Antibody changes against a phosphopantetheine attachment site

The target is a phosphopantetheine attachment site from Streptosporangiales.

Target sequence (residues cited without a prefix): MPEPATGVFTLEDLRSMLRVDDADELTESTVDKEFEYLGYDSLAKYELISQLVRRHGIQISEETMVHLHTPRQAIDHINSLLAAASDNAVRS

Starting antibody Fv (heavy chain H:, light chain L:, each numbered sequentially): VH: EVQLQQSGADLVKPGASVKLSCTASGFGNRRFAIHWVKQRPEQGLEWIGRIAMALGKTKYDPKFQGKATITTDTSSNTAYLQLSSLTSEDTAVYYCASAWGRYSRYFAYWGQGTSVTVSS VL: DIQMTQSPASLSASVGETVTITCRASGNVGSYLAWYQQKQGKSPQLLVYSASILADGVPSRFSGSGSGTQYSLKINSLQPEDFGSYYCQHYDSLPLTFGGGTKLEIK

The two are predicted to dock like this:
């Protein structure tokens, strides 16, 4: 895949954050499967929230996290937050 | 509810092999891995390795290469730990544990443990 | 390989006291760190993951903290059921390794 622009969160970033050690366990072909089917539960989602704060300074509310059922939904939401942060930086 | 059921205690002779089992239930269609952990008295916990159940892929701590072999029977959701060339250092309780899914590496589910005693 | 050094190895405390157990990693584990409780004769049980997140059903008197190479488990207002052994475990990379354990005994 081409390298994304600065501030774009990718499936590879998600794989790194979740410490995926087998390349075929979280892929483009499974990105629309529910986290629970893929073997993740609420504990894994809270770990994701924690790591996003630590690595990227991104906050996701628990209310929002309840609605992120798939890796694609999480990636899309994270990217929307990064886009908003970039827009705020331009205005400041 | 996830449950991990382990085989019963074993008393074995030095130089022999033993094969321990761990049968998983309650994962439904979720993908998971079974990890094996050794606990000797006064020595704490040691990770041996894991098997990704559906794929049969294994990873080991290098300290257990040649000692431990992890296999699976996916039709029965059972993982096995075979220990070879047993010595007194292999006397321990062996746990199977499941990290939440194949991606998580902290153990939310544990079997009850299997005691292996290597007689002198 | 990351080695986990846990201290103290044993600790005596009274019901109602607050205790802290520490765990040092030989390299940065990025807060990929778990804590377990093991009562005598039982399997370990997950208390904390991601350094500071309590597992479901764990009382709020438990708290985890730390980052990088230094991590702590704090137990406020000890209860009789809290006595047992505690282990940290990193999961930043393979192999997974545990601290040497802390035996928490009633004074």
């Amino acid at each position: 895949m081409p390298e994304p622009a600065t501030g774009v969160f990718t499936l590879e970033d998600l794989r790194s954050m979740l410490r995926v050690d087998d390349a075929d366990e979280l892929t483009e072909s499974t990105v629309d499967k529910e986290f629970e089917y893929l073997g993740y539960d609420s504990l894994a989602k809270y770990e994701l929230i924690s790591q996003l704060v630590r690595r990227h300074g991104i906050q996701i509310s628990e209310e929002t996290m309840v609605h992120l059922h798939t890796p694609r939904q999480a990636i899309d939401h994270i990217n929307s937050l990064l886009a908003a942060a970039s827009d705020n930086a331009v205005r400041s | 509810e996830v449950q991990l059921q382990q085989s019963g205690a074993d008393l074995v002779k030095p130089g022999a092999s033993v094969k321990l089992s761990c049968t998983a239930s309650g994962f439904g269609n979720r993908r998971f891995a079974i990890h094996w952990v050794k606990q000797r008295p006064e020595q704490g916990l040691e990770w041996i390795g894991r098997i990704a159940m559906a794929l049969g892929k294994t990873k080991y701590d290098p300290k257990f290469q040649g000692k431990a072999t992890i296999t699976t029977d996916t039709s029965s959701n059972t993982a096995y730990l075979q220990l070879s060339s047993l010595t007194s250092e292999d006397t321990a309780v062996y746990y199977c544990a499941s990290a939440w899914g194949r991606y998580s590496r902290y153990f939310a589910y544990w079997g009850q443990g299997t005691s292996v005693t290597v007689s002198s | 390989d990351i080695q986990m050094t846990q201290s103290p190895a044993s600790l005596s405390a009274s019901v109602g006291e607050t205790v802290t157990i520490t765990c040092r990693a030989s390299g940065n584990v990025g807060s990929y760190l778990a804590w377990y409780q093991q009562k005598q004769g039982k399997s370990p049980q997950l208390l904390v993951y991601s350094a500071s997140i309590l597992a479901d059903g764990v009382p709020s008197r438990f708290s985890g903290s730390g980052s990088g190479t230094q991590y702590s488990l704090k137990i406020n207002s000890l209860q009789p059921e809290d006595f047992g052994s505690y282990y940290c475990q990193h999961y930043d990379s393979l192999p997974l390794t545990f601290g040497g354990g802390t035996k928490l005994e009633i004074k």

All structures and outcomes here are computed predictions, and none has been measured.

1. L:D56E/L:L94Y leaves predicted binding about level with the starting design, which stays the template. L:56 in CDR-L2 makes no lasting contact as either acid. In CDR-L3, L:L94 only grazes D21, whereas tyrosine packs against it and adds a hydrogen bond. H:L55 also meets A23, but the extra contacts bring no clear benefit.

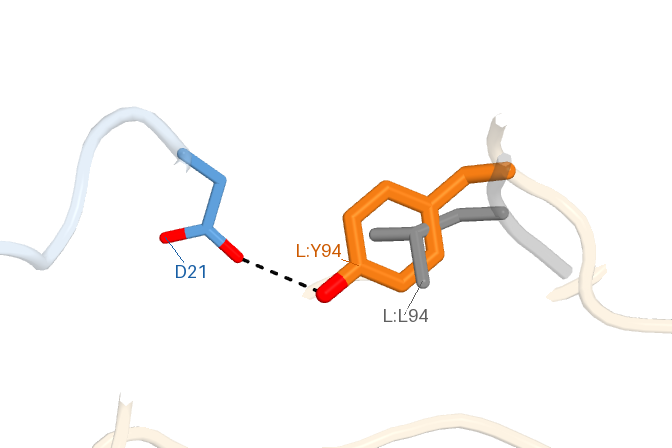
L:L94Y beside D21, with the old side chain gray, the new one orange and target residues blue, as in all close-ups. Dashes in these pictures mark polar contacts in a single prediction; the text counts only contacts that most of the models share.

2. H:A52V/L:Y32M gives a large predicted loss. H:A52 in CDR-H2 has no steady contact, but L:Y32 in CDR-L1 packs against R19, E47 and Q51 and hydrogen-bonds to R55 and the M17 backbone. Methionine has neither the ring nor the hydroxyl for that job. This is the likelier cause, though the model cannot place the variant confidently and the valine may contribute.

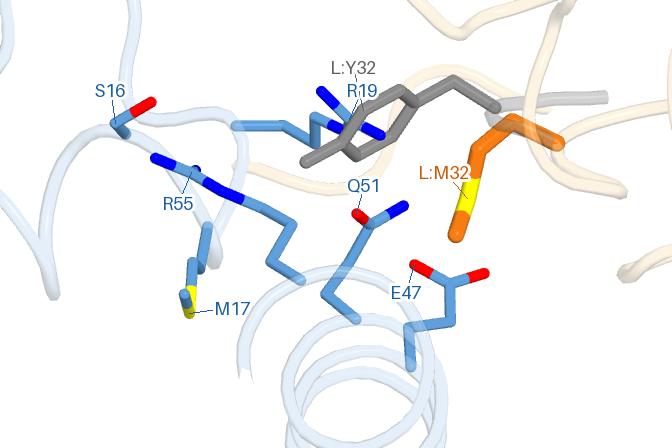
L:Y32M with M17, R19, E47, Q51 and R55.

3. H:R30W/H:Y106A is a poorer predicted binder. In the template, H:R30 in CDR-H1 brushes E36 and Y37, and H:Y106 in CDR-H3 rests on L43. Alanine probably gives up that hydrophobic packing, and tryptophan may be awkward to fit. No reliable pose emerges to tell these explanations apart.

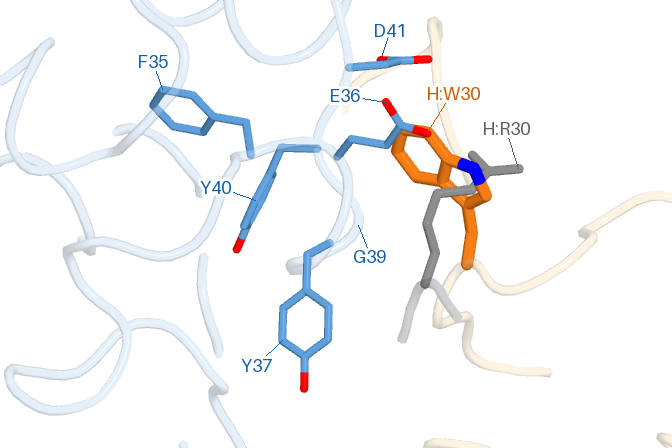
H:R30W near E36, Y37 and G39.

4. L:G30N/L:Y32W comes out behind in the prediction. The backbone of L:G30 in CDR-L1 hydrogen-bonds to Q51, close to where L:Y32 sits. Tryptophan stays aromatic but is larger and lacks the hydroxyl, so it may fit the site poorly. The pose is too uncertain to check this or to judge the asparagine.

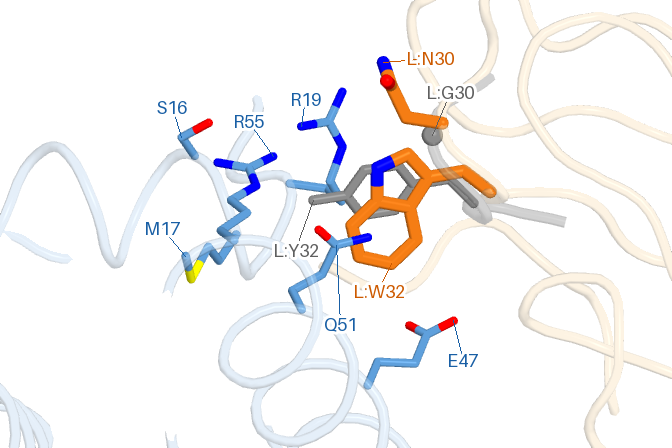
L:Y32W and L:G30N near M17, R19, Q51 and R55.

5. H:R50K makes no real difference to predicted binding and is not kept. The CDR-H2 arginine forms salt bridges with D21 and D22 in an acidic target loop, while lysine reaches only D21. A positive charge beside D21 appears to be enough.

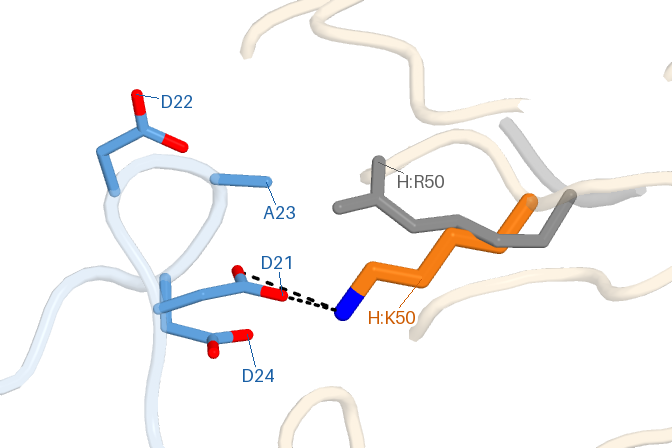
H:R50K facing D21, D22 and D24.

6. H:R30M ties with the template in the prediction, so arginine stays. Methionine packs on E36 and G39, where arginine only skims E36 and Y37. This peripheral position does not seem to need its charge, or to profit from a little more packing.

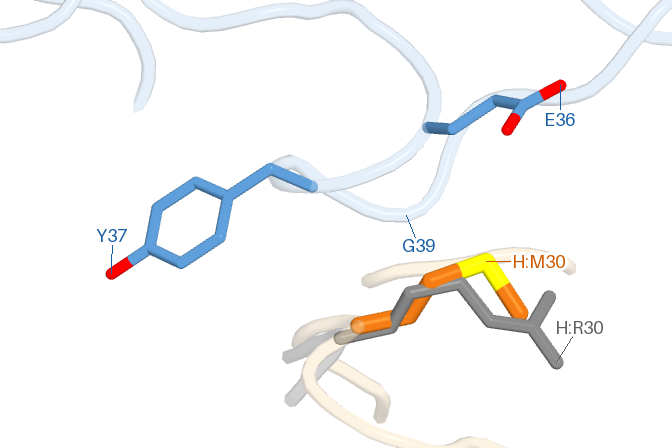
H:R30M beside E36, Y37 and G39.

7. With H:A108V/L:G30E, predicted binding is stronger, and this design becomes the template. L:E30 keeps the backbone hydrogen bond to Q51 and adds salt bridges to R19 and R55, a natural match for this basic patch. H:V108 in CDR-H3 just reaches L43, where alanine had no steady contact. Meanwhile H:Y106 leaves L43, and H:R105 lies near the like-charged R19. The glutamate is the more plausible source of the gain, but it is not tested alone.

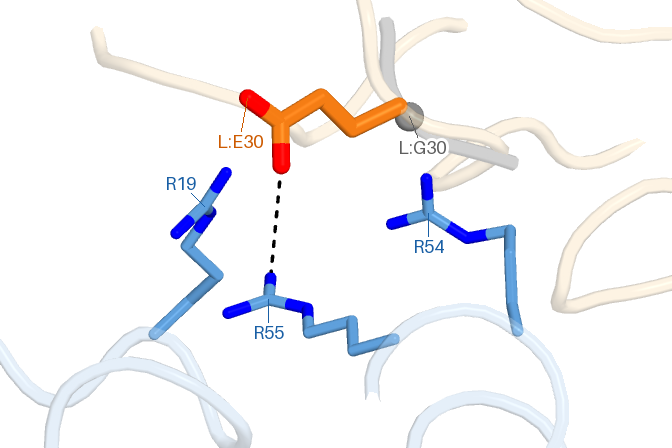
L:G30E with R19, R54 and R55.

8. L:S31N/L:Y49R is less likely to bind, by the model. L:31 in CDR-L1 packs on R54 either way. The framework residue L:Y49 lies against L43 and E47 on a target helix, and arginine trades this for packing on Y46 and a salt bridge to E47. L:I53 loses Y46, and H:W100 loses a hydrogen bond to D41. The new charge pair may not repay the disturbed packing.

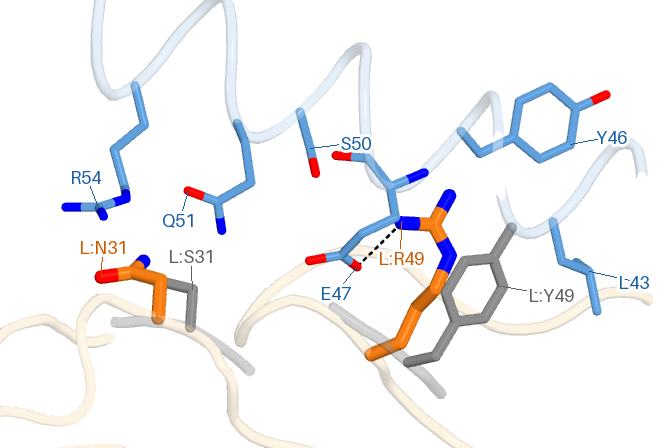
L:Y49R and L:S31N along L43, Y46, E47 and R54.

9. L:S50Y produces a predicted loss. The small CDR-L2 serine packs on E47, and tyrosine extends that contact to the target's S50 and Q51. However, L:Y32 and L:Y91 both come off E47, and L:E30 loses its backbone bond to Q51, although L:Y32 gains a bond there. The ring seems to win its contacts by crowding out its neighbours.

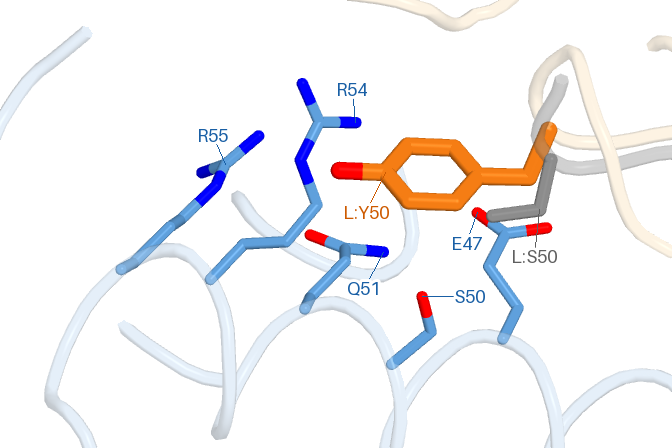
L:S50Y against the target's E47, S50 and Q51.

10. For H:Y103W/L:Y32R, predicted binding is weaker. At H:103 in CDR-H3, tryptophan keeps V20 but exchanges E25 for Y40. L:R32 retains the bond to the M17 backbone, yet gives up the E47 packing and the bond to R55. It also puts a positive charge beside R19 and R55. That repulsion is a reasonable explanation, though the tryptophan may share the blame.

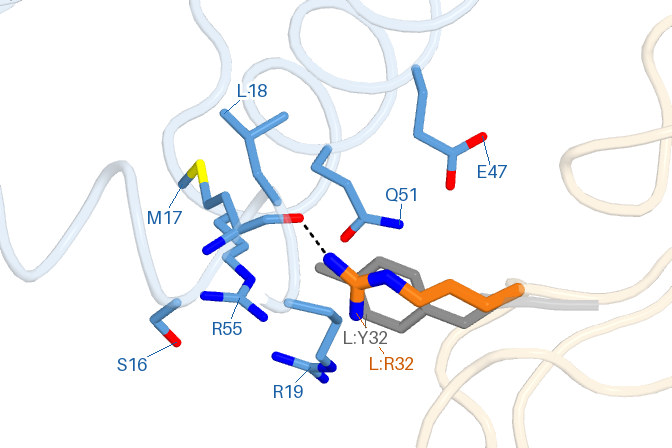
L:Y32R among M17, R19, Q51 and R55.

11. H:Y103G/L:Y91N comes out ahead in the prediction and becomes the template. H:Y103 packs on V20 and E25, while glycine only brushes L18 and Y40. L:Y91 in CDR-L3 packs on E47 and hydrogen-bonds to it, while asparagine makes only faint contact with R19 and E47. H:Y106 now packs on E47. The contacts do not readily explain a gain, but removing the rings may let CDR-H3 settle more comfortably. Neither change can be credited separately.

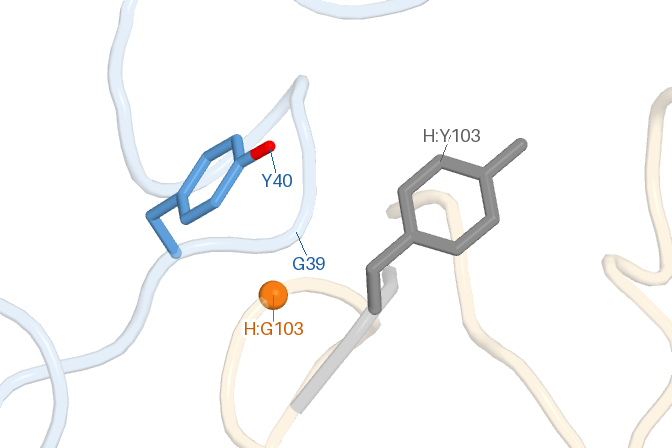
H:Y103G near G39 and Y40, with the old binder laid onto the new pose.

12. H:K57N leaves the prediction essentially unchanged, and lysine is retained. In CDR-H2, H:K57 packs on D24 and forms a salt bridge with it, whereas asparagine offers a hydrogen bond. A neutral polar partner apparently serves this aspartate about as well.

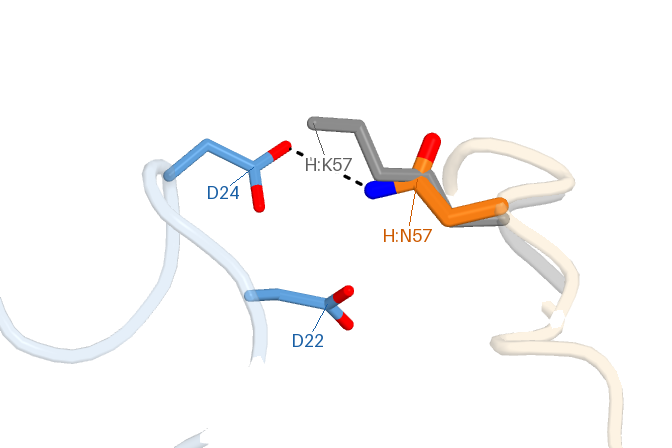
H:K57N near D22 and D24.

13. L:Y32D/L:D92N is a much poorer predicted binder. L:D32 forms a salt bridge with R19, but loses the tyrosine's packing and hydrogen bonds and sits near the like-charged E47. In CDR-L3, L:D92 holds R19 through a salt bridge and a backbone hydrogen bond, while asparagine makes no steady contact. L:E30 and H:R105 also lose contacts with R19. The network around this arginine seems to unravel, and either change could be responsible.

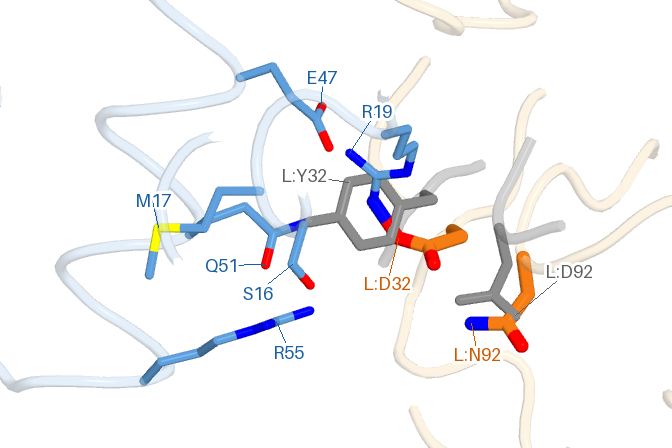
L:Y32D and L:D92N around M17, R19, E47 and R55.

14. L:Y32W/L:L94Y falls far behind in the prediction. Tryptophan still packs on R19, E47 and Q51, but loses M17 and the hydrogen bond to R55, and L:E30 lets go of R19 and Q51. L:Y94 now only grazes D21, where the template's leucine packs. Since L:L94Y was tolerated in design 1, on an earlier template, suspicion falls mainly on the tryptophan. An aromatic ring alone is probably insufficient at L:32.

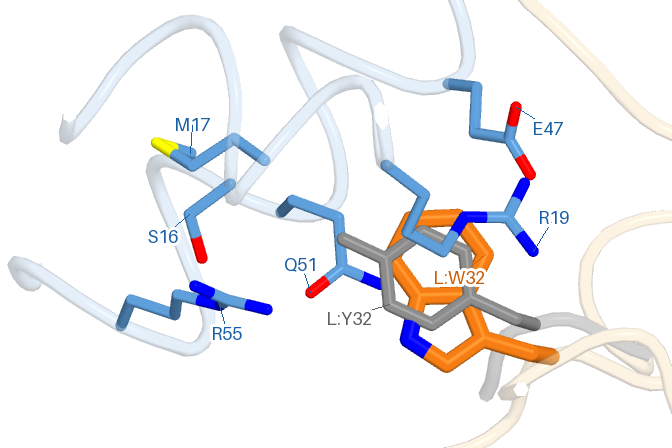
L:Y32W among M17, R19, E47, Q51 and R55.

15. H:Y106N/L:E30T weakens predicted binding. H:N106 keeps the tyrosine's hydrogen bond to E47 but packs on L43 instead. L:T30 keeps the backbone bond to Q51 without the salt bridges to R19 and R55, and L:Y32 loses its hold on E47 and R55. This agrees with design 7 in suggesting that the charge at L:30 matters, although again a second change is involved.

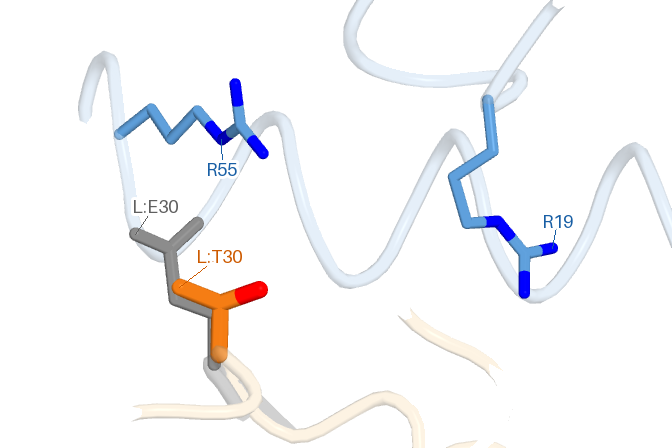
L:E30T facing R19 and R55.

16. H:R50E/L:Y32R is far less likely to bind, by the model. H:E50 abandons the salt bridges to D21 and D22, as expected for an acid facing acids. L:R32 again sits beside the positive R19 and R55, and H:R105 loses its contacts with R19. Each change opposes the local charge of the target, so both probably contribute.

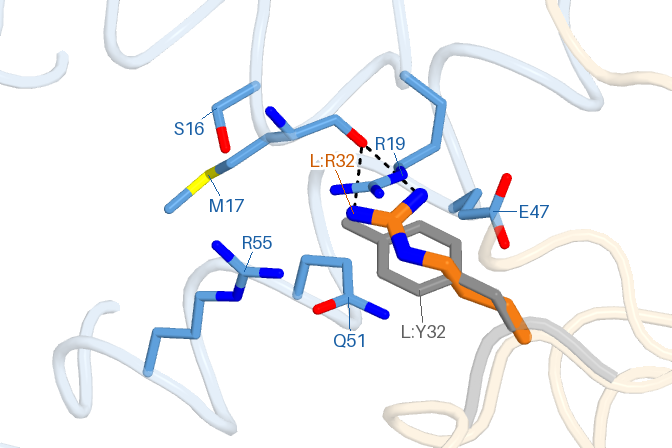
L:Y32R beside M17, R19, Q51 and R55.

17. H:W100S yields a predicted gain and is kept. In the template, this CDR-H3 tryptophan only packs on D41. Serine preserves that contact and adds a hydrogen bond. A small hydroxyl side chain plausibly suits the loop's carboxylate better than a bulky, largely nonpolar ring, and here the change is tested alone.

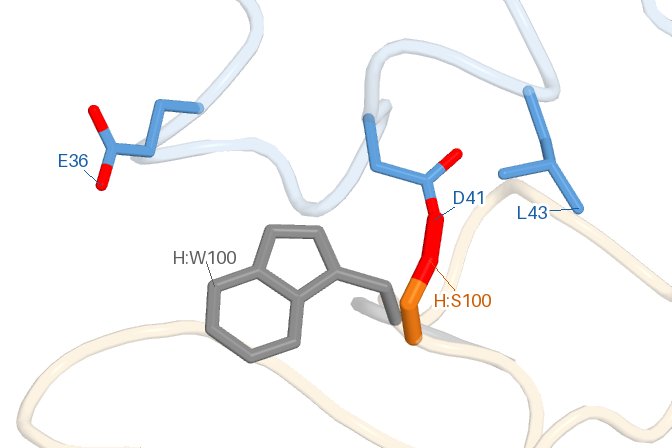
H:W100S with E36, D41 and L43.

The best design overall is design 17, which carries H:W100S/H:Y103G/H:A108V/L:G30E/L:Y91N. Its predicted binding is far stronger than that of the starting design, and its modelled interface is confident.

Final sequence: VH: EVQLQQSGADLVKPGASVKLSCTASGFGNRRFAIHWVKQRPEQGLEWIGRIAMALGKTKYDPKFQGKATITTDTSSNTAYLQLSSLTSEDTAVYYCASASGRGSRYFVYWGQGTSVTVSS VL: DIQMTQSPASLSASVGETVTITCRASGNVESYLAWYQQKQGKSPQLLVYSASILADGVPSRFSGSGSGTQYSLKINSLQPEDFGSYYCQHNDSLPLTFGGGTKLEIK

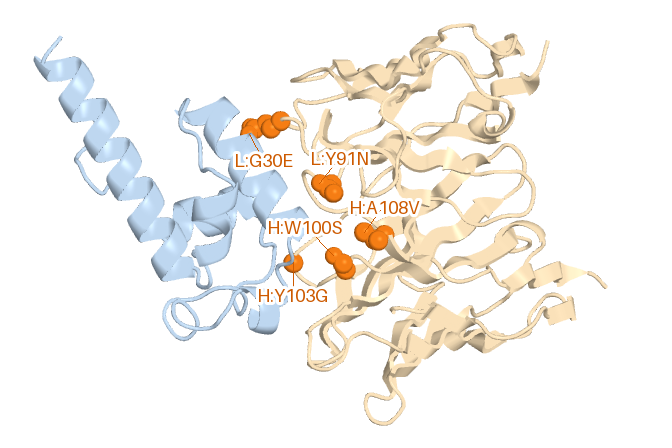
The whole final complex, with the target pale blue, the binder pale orange and side chains that differ from the start as orange spheres.

For this target, the predictions favor tyrosine at L:32, where it packs among M17, R19, E47 and Q51 and hydrogen-bonds to R55 and the M17 backbone. Every design replacing it falls behind, though each also carries another change. Around it, they favor acids: L:E30 for R19, R54 and R55, and L:D92 for R19.

The acidic loop from D21 to E25 calls for the opposite charge, supplied by H:R50, H:K57, H:R102 and H:R105. Lysine is tolerated at H:50 and asparagine at H:57. Along the helix bearing L43, Y46 and E47, the predictions favor keeping the packing of L:Y49, L:I53 and H:Y106, with a small residue at L:50. They also favor serine at H:100 for D41, and the smaller pair H:G103 and L:N91, with the glycine backbone bonding to G39 in the final model.

The things to avoid are a positive charge at L:32, a negative one at H:50, the loss of the acids facing R19, and added bulk at L:32 or L:50.